The target was a VRR-NUC domain-containing protein from Agathobacter rectalis, possibly a single domain of it.

Target sequence: MQEKDIEKKLRIGIKGIGGLCLKWVSPGYTGVPDRMILLPGGIIRFAELKAPGKTERKRQIVVQRILRHMGFIVYNSVDSVDKVQHIVAECKEVIQHNE

Starting nanobody, numbered sequentially along the chain: QVQLVESGGGLVQAGDSLRLSCAASGRTSSSYNIGWFRQALGKEREFVAVIFKVDGITYYTDSVKGRFTISRDNAKNTVYLQMNSLKPEDTAVYYCARLIIANLLQLSRPDRYVYWGQGTQVTVSS

The predicted pose of the binder on its target:
Amino acid sequence: MQEKDIEKKLRIGIKGIGGLCLKWVSPGYTGVPDRMILLPGGIIRFAELKAPGKTERKRQIVVQRILRHMGFIVYNSVDSVDKVQHIVAECKEVIQHNE
Amino acid sequence: QVQLVESGGGLVQAGDSLRLSCAASGRTSSSYNIGWFRQALGKEREFVAVIFKVDGITYYTDSVKGRFTISRDNAKNTVYLQMNSLKPEDTAVYYCARLIIANLLQLSRPDRYVYWGQGTQVTVSS
């Protein structure tokens, strides 16, 4: 299974619950997560996709910590269909319980 | 539909260790984001720790960092709170609950948790 297969499953799953899973391109600021997950209710989360067996680089880990310190949920090392399924289910729940 | 049951509380002396368990059951067999709160007599429930399902990432309130460890056994659908170096100030009823939040600024808010367990008493004598 390749990273693009994982990306497609995440994107389709998030779209199926009313969200958008967009590629995050940040020129001039390295190490941002690959995906922005936008959910109904003004909710923003981030995801770092990885091919199976790959891990985040040091800069990516630093950026993930910065984003979490600001209060954003960041899904790191999204490297399997099982993890994608858990992410989509969790996002669906938060939409249903949003204030 | 999800049922949470705490166990493992008791009376211990300062410096002792104790491990609490939060068992989850229901129609869905998967574990969730599970957090622990505690409530001392005459005080509000306060956040202790949480473990996230997807990433296994943990967060702790400052007063327990380095002493408490939250962990998960997915096969048993159980979350544990290992409490080391216990102090009289840790005396409280400990509750587990399922966290549902939009962002990480909501970790300590009891109104972001559902399916509260019945609680288990931890008493730490000096």
């Amino acid at each position: 299974m390749q990273e693009k297969d994982i990306e497609k499953k995440l994107r389709i799953g998030i779209k199926g619950i009313g969200g958008l899973c967009l590629k995050w391109v940040s020129p001039g600021y390295t190490g941002v997560p690959d995906r922005m997950i936008l959910l109904p209710g003004g909710i923003i989360r981030f995801a770092e996709l990885k091919a199976p067996g790959k891990t985040e680089r040091k800069r990516q880990i630093v950026v993930q910590r910065i984003l979490r310190h600001m209060g954003f949920i960041v899904y790191n090392s999204v490297d399997s269909v099982d993890k994608v399924q858990h992410i989509v289910a969790e996002c669906k729940e938060v939409i249903q319980h949003n204030e | 539909q999800v049922q949470l049951v705490e166990s493992g509380g008791g009376l211990v002396q300062a410096g002792d260790s104790l491990r609490l368990s939060c068992a989850a059951s229901g129609r869905t067999s998967s574990s969730y984001n599970i957090g622990w709160f505690r409530q001392a007599l005459g005080k509000e429930r306060e956040f202790v720790a949480v473990i996230f399902k997807v990433d296994g990432i943990t967060y702790y309130t400052d007063s327990v960092k380095g002493r408490f460890t939250i962990s998960r056994d997915n096969a048993k659908n159980t979350v544990y709170l290992q409490m080391n170096s216990l102090k009289p100030e840790d005396t409280a009823v400990y509750y587990c609950a399922r966290l549902i939040i939009a962002n990480l600024l909501q970790l300590s808010r009891p109104d972001r948790y559902v399916y509260w367990g019945q609680g288990t008493q931890v008493t730490v004598s000096s």

The effect of each mutation was inferred from a model of the complex, so all structures and outcomes are computed rather than measured.

When Lys53 to Trp, Val54 to Ile and Ile101 to Pro were put into the binder, predicted affinity rose. In CDR2, Lys53 had rested against the target's helical His86. The broad Trp ring also reached Tyr75, Lys83 and Ile87 and hydrogen-bonded to Glu90, while Ile54 covered less than Val had. In CDR3, Pro101 kept the backbone hydrogen bond to target Arg45 and the contact with Ile73, and added Glu90. The three mutations shared the credit, and the mutant became the current lead.

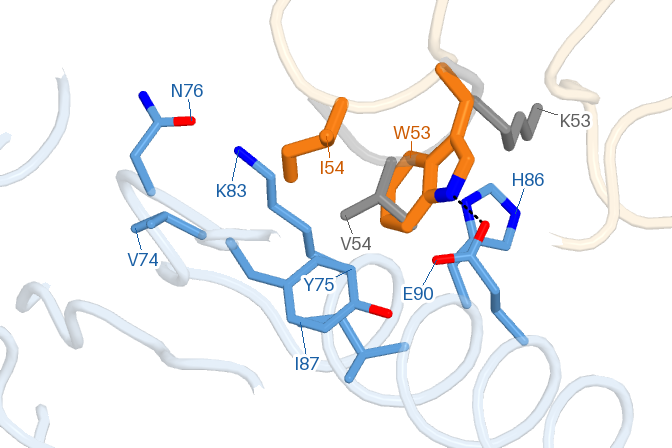
Val54 to Ile and Lys53 to Trp near target Tyr75, Lys83, His86, Ile87 and Glu90, with old side chains gray, new ones orange and target residues blue. In every panel, a dashed line is a polar contact in that particular model; the discussion ignores those that don't recur across predictions.

For Asn103 to Asp in CDR3, modelled affinity was similar to the current lead's. Both side chains only grazed target Arg45, Gly71 and Ile73, so the new negative charge found no firm partner. The mutation was not kept.

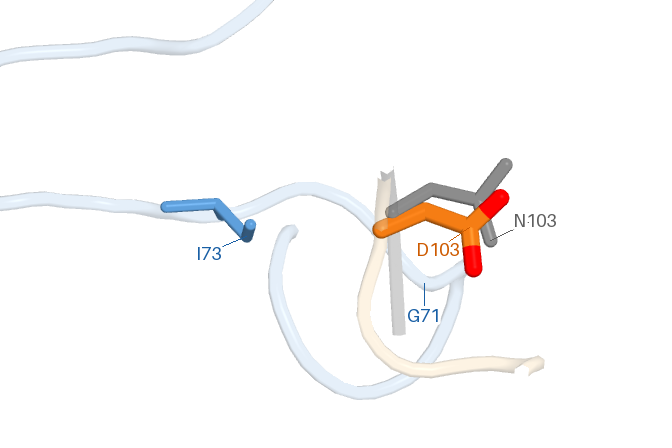
Asn103 to Asp beside target Gly71 and Ile73.

With Ala102 to Leu in CDR3, predicted binding improved. Ala had offered a backbone hydrogen bond to target Arg45. Leu preserved it and extended to Ile43, on a target strand, and Asn98, on a helix, probably burying surface that a methyl group covered poorly. This mutant became the current lead.

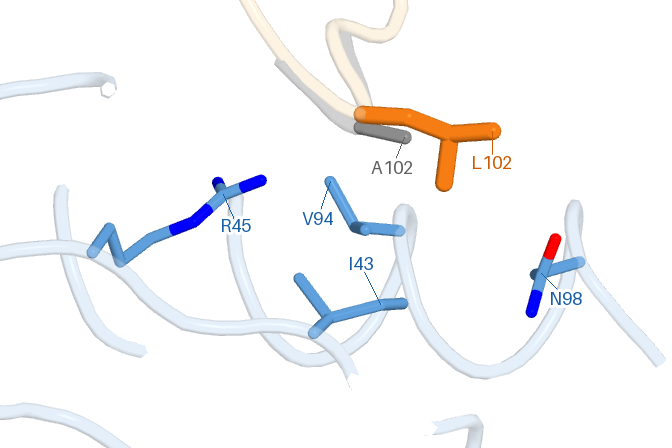
Ala102 to Leu among target Ile43, Arg45, Val94 and Asn98.

The Arg112 to Asn mutant's expected affinity probably stayed level with the current lead's. This CDR3 Arg had no persistent partner, and Asn merely brushed target His97. Little was exchanged, and the lead stood.

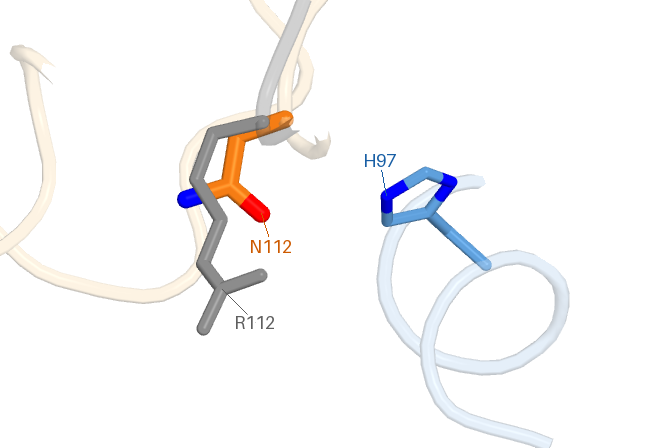
Arg112 to Asn near target His97.

Introducing Ile57 to Pro, Pro101 to Gly and Leu104 to Ile made predicted affinity fall sharply. Ile57, in CDR2, had leaned on target Arg68. Leu104, in CDR3, had nestled against target Arg68, Gly71, Phe72 and Ile73, with a main-chain hydrogen bond to Gly71. The mutant could not be placed reliably and was dropped. Pro restricts a backbone, Gly loosens it and Ile branches close to it, so any of them might have distorted a binding loop.

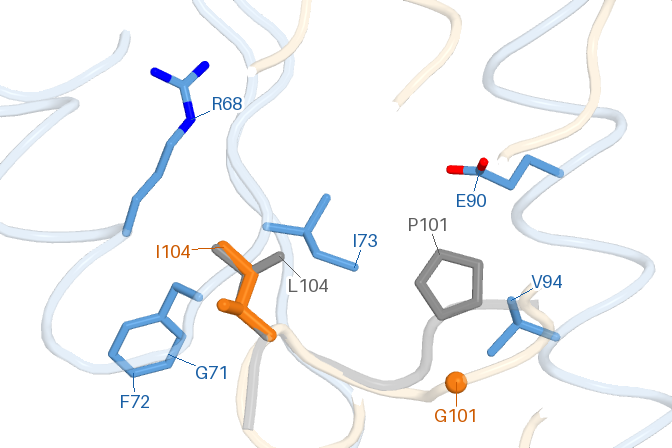
Leu104 to Ile and Pro101 to Gly with target Arg68, Gly71, Phe72, Ile73 and Glu90.

For Arg27 to Asp, Trp53 to Leu and Ile54 to Val, computed affinity was lower than the current lead's. Position 27, in CDR1, hardly engaged the target either way. Leu53 kept target His86 but lost Ile87 and, lacking a ring nitrogen, the hydrogen bond to Glu90. Val54 gained target Lys83 and Ile87, and binder Asp55 formed a salt bridge with Lys83. Losing the large ring may have outweighed these gains, and the mutant was set aside.

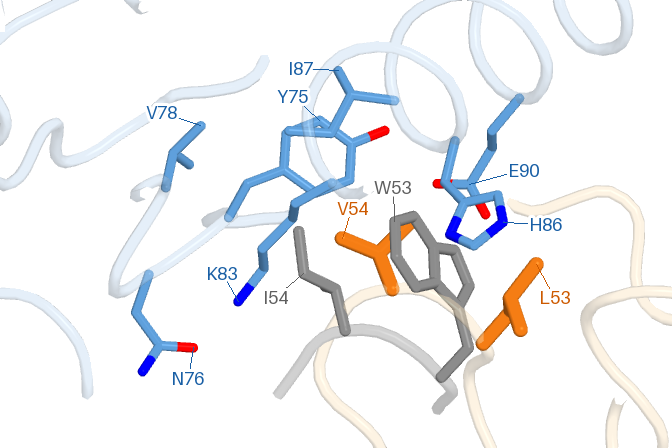
Ile54 to Val and Trp53 to Leu facing target Tyr75, Lys83, His86, Ile87 and Glu90.

With Arg27 to Gly, Ile54 to Arg and Pro101 to Ser, predicted binding worsened greatly. Arg54 retained target Tyr75 and added hydrogen bonds to Asn76, while Gly27 had no lasting contact. Ser101 still bonded to target Arg45 through its backbone but no longer lay against Ile73 or Glu90. That lost packing was a plausible cause, though not an isolated one. The lead was unchanged.

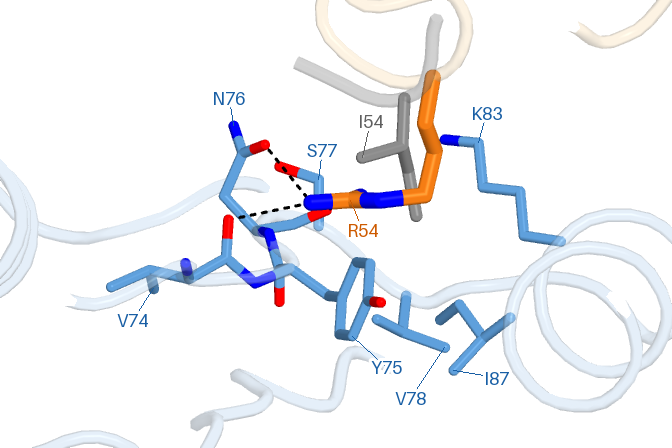
Ile54 to Arg near target Tyr75, Asn76, Lys83 and Ile87.

The mutant combining Ser30 to Asp, Ile54 to Phe and Arg98 to Thr probably matched the current lead in expected affinity. Phe54 spread from target Tyr75 to Asn76, Lys83, His86 and Ile87. Thr98, in CDR3, gave up Arg's salt bridge with target Glu93, and position 30, in CDR1, remained peripheral. Gain and loss may have cancelled, or neither mattered much. None of the mutations was kept.

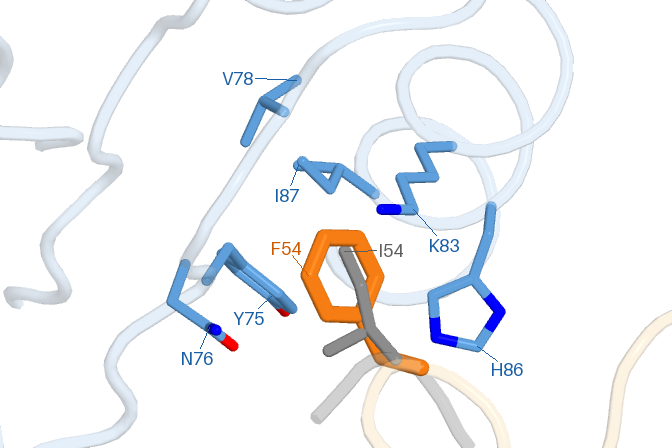
Ile54 to Phe against target Tyr75, Asn76, Lys83, His86 and Ile87.

When Pro101 to Leu was put into the binder, predicted affinity dropped steeply. Leu held on to target Arg45 and Ile73 but lost Glu90, and binder Trp53 parted from target Ile87 and Glu90. A hydrophobic side chain was therefore not enough, perhaps because the Pro ring also set the shape of CDR3. Pro stayed.

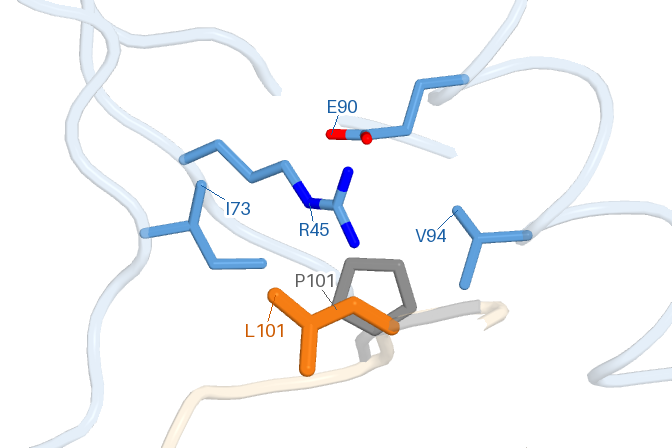
Pro101 to Leu among target Arg45, Ile73, Glu90 and Val94.

For Asn103 to Lys, modelled affinity was far below the current lead's. Where Asn had skimmed the surface, Lys reached target Ile43 and Val94 and hydrogen-bonded to Asn98. However, the binder shifted, and its Asn33, in CDR1, lost a hydrogen bond to target Glu90. Since Asp had been tolerated, the likely trouble was greater length or a positive charge near target Arg45. Asn was retained.

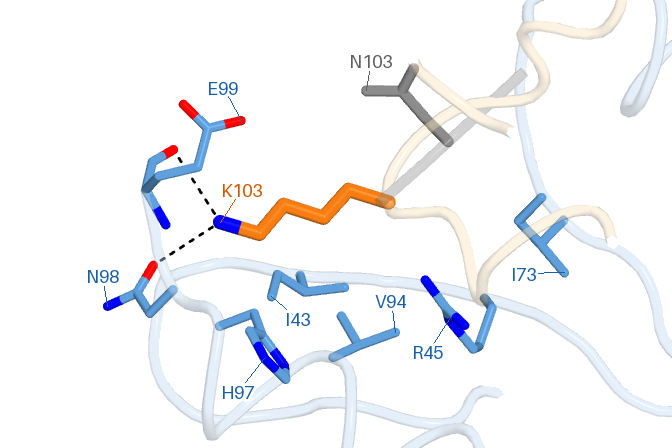
Asn103 to Lys near target Ile43, Arg45, Val94 and Asn98.

With Asn33 to Pro, Ile54 to Val and Leu102 to Ala, predicted binding deteriorated badly. Pro33 could not donate Asn's hydrogen bond to target Glu90, and binder Trp53 and Pro101 also lost hold of that residue. Val54 still met target Tyr75, while Ala102 touched Ile43 but lost Asn98 and the bond to Arg45. Undoing the helpful Leu102 probably added to the damage around Glu90. The mutant was discarded.

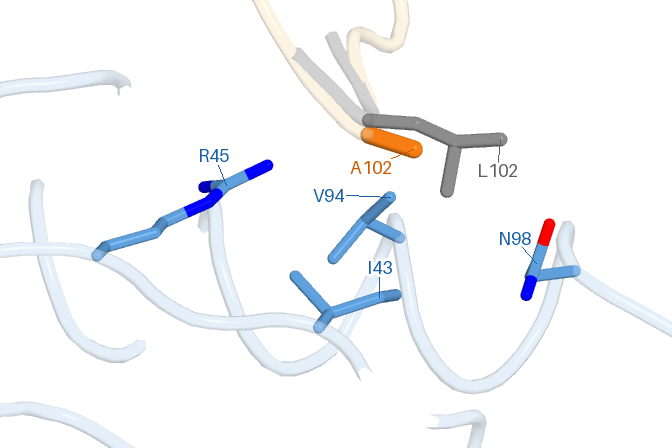
Leu102 to Ala with target Ile43, Arg45, Val94 and Asn98.

The mutant carrying Asp55 to Tyr, Leu104 to Trp and Leu105 to Trp probably sank far below the current lead in expected affinity. Asp55, in CDR2, had been marginal, but both CDR3 leucines had lain against the target loop at Gly71. No dependable binding arrangement emerged, so crowding of that loop by the bulky rings was only a conjecture. The lead stood.

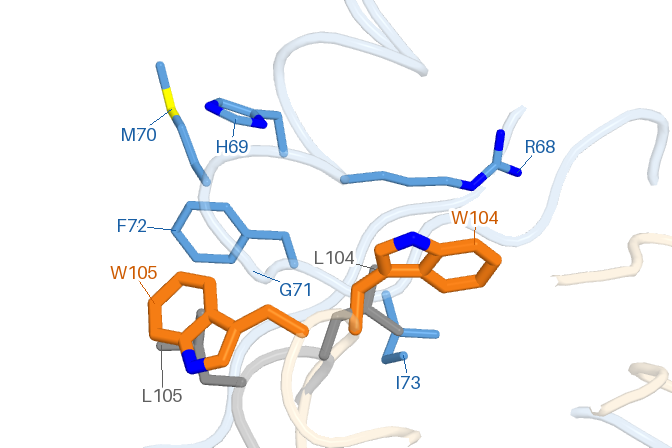
Leu104 to Trp and Leu105 to Trp beside target Arg68, Gly71, Phe72 and Ile73.

Putting Pro101 to Ile into the binder lowered predicted affinity greatly. Like Leu, Ile kept target Arg45 and Ile73 but missed Glu90. This mutation restored the starting residue and nothing else, showing that Pro mattered in its own right in the current lead, which kept it.

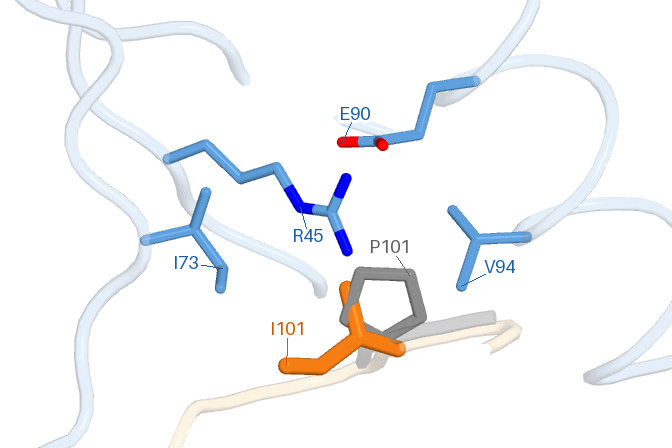
Pro101 to Ile among target Arg45, Ile73, Glu90 and Val94.

For Ile54 to Leu, Leu102 to Gly and Leu104 to Gln, computed affinity was much lower than the current lead's. Leu54 widened its contact from target Tyr75 to Lys83, His86 and Ile87. Gly102, however, kept only its backbone bond to target Arg45, and polar Gln104 lost both the packing around Phe72 and the main-chain bond to Gly71. Removing two hydrophobic anchors from CDR3 probably dominated, and the mutant was dropped.

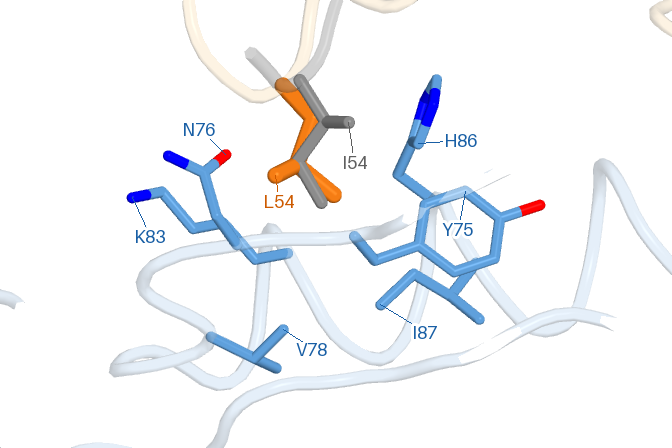
Ile54 to Leu facing target Tyr75, Lys83, His86 and Ile87.

With Trp53 to Tyr, Pro101 to Ile and Leu105 to Gly, predicted binding worsened severely. Tyr53 reached target His86 but not Ile87 or Glu90, Ile101 again missed Glu90, and Gly105 had no side chain to lay against Gly71. Ile101 alone had already been very costly, so little could be concluded about the other two mutations. None was kept.

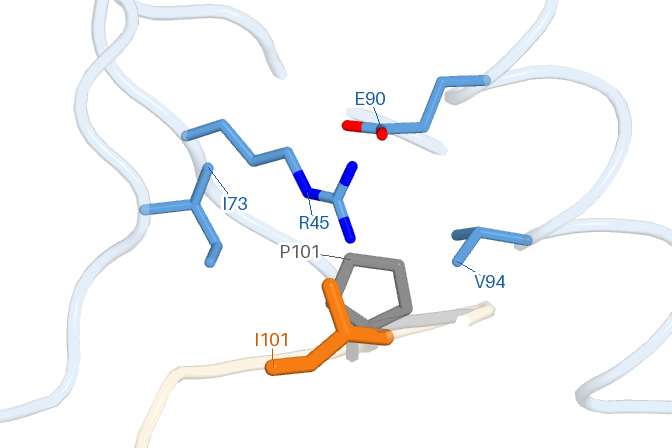
Pro101 to Ile beside target Arg45, Ile73, Glu90 and Val94.

The mutant with Asp55 to Gly, Ile57 to Tyr and Arg112 to Asn probably rose above the current lead in expected affinity. Tyr57 kept Ile's contact with target Arg68, added a hydrogen bond to it and reached Asn76, as suits a ring with a polar tip. Gly55 stayed marginal, and Asn112 hydrogen-bonded to target His97. Binder Trp53 traded target Ile87 and Glu90 for Asp82 and Lys83, so its bond to Glu90 appeared dispensable. Asn112 alone had been neutral, which hinted at CDR2, but the contributions were not separated. This mutant became the current lead.

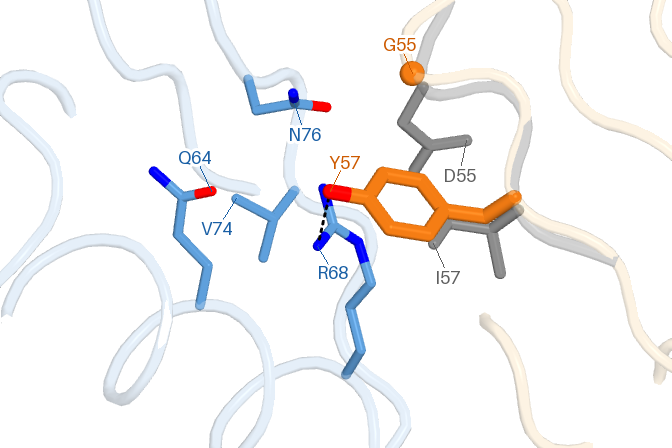
Ile57 to Tyr and Asp55 to Gly near target Gln64, Arg68, Val74 and Asn76.

When Pro101 to Asn was put into the binder, predicted affinity fell steeply. The backbone bond to target Arg45 survived, but packing against Ile73 and Glu90 vanished, and binder Phe52 and Ile100 lost contact with target Ile73 and Glu93, respectively. Polar and hydrophobic replacements had thus both fared poorly, consistent with a need for Pro's compact, rigid ring. Pro was retained.

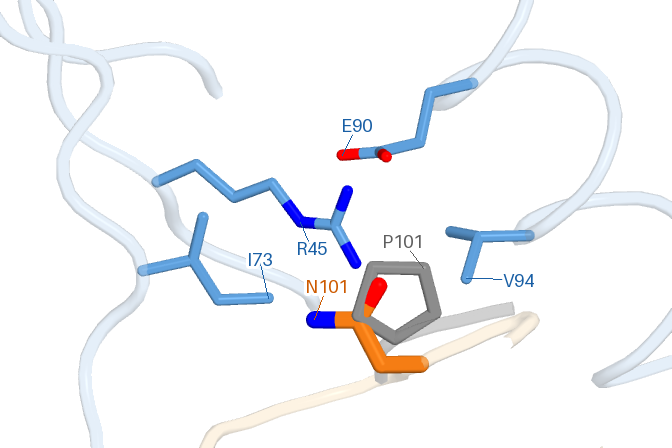
Pro101 to Asn among target Arg45, Ile73, Glu90 and Val94.

The best design carried Lys53 to Trp, Val54 to Ile, Asp55 to Gly, Ile57 to Tyr, Ile101 to Pro, Ala102 to Leu and Arg112 to Asn. Its interface was modelled with confidence, and its predicted binding was far better than the starting nanobody's.

Final sequence: QVQLVESGGGLVQAGDSLRLSCAASGRTSSSYNIGWFRQALGKEREFVAVIFWIGGYTYYTDSVKGRFTISRDNAKNTVYLQMNSLKPEDTAVYYCARLIPLNLLQLSRPDNYVYWGQGTQVTVSS

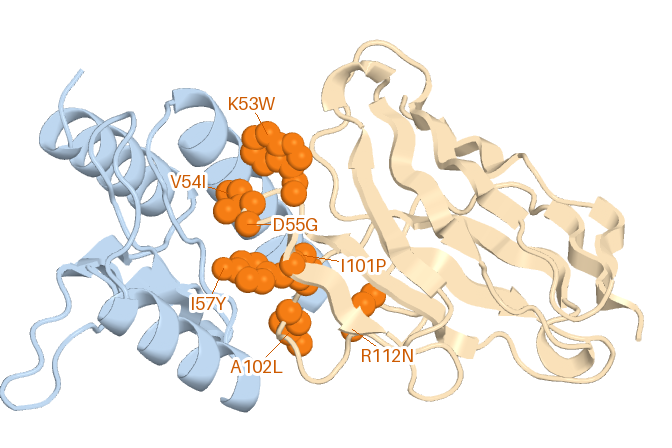
The whole final complex, with the target pale blue, the binder pale orange and side chains that differ from the start as orange spheres.

Against this target, the predictions favored a well-shaped, hydrophobic CDR3. The firmest preferences, supported by single mutations, were Pro101 against target Ile73 and Glu90, and Leu102 reaching target Ile43 and Asn98, both with backbone bonds to Arg45. Position 103 suited a short polar residue. Combined mutations suggested keeping Leu104 and Leu105 on the target's Gly71 loop and Asn33 bonded to target Glu90. In CDR2, the favored designs placed a large aromatic, Trp53, by target His86, a hydrophobic residue at 54 by Tyr75, and Tyr57 by Arg68. The predictions argued against replacing Pro101, placing Lys at 103, or making the CDR3 leucines smaller, polar or much bulkier. New contacts elsewhere did not make up for disturbing that loop.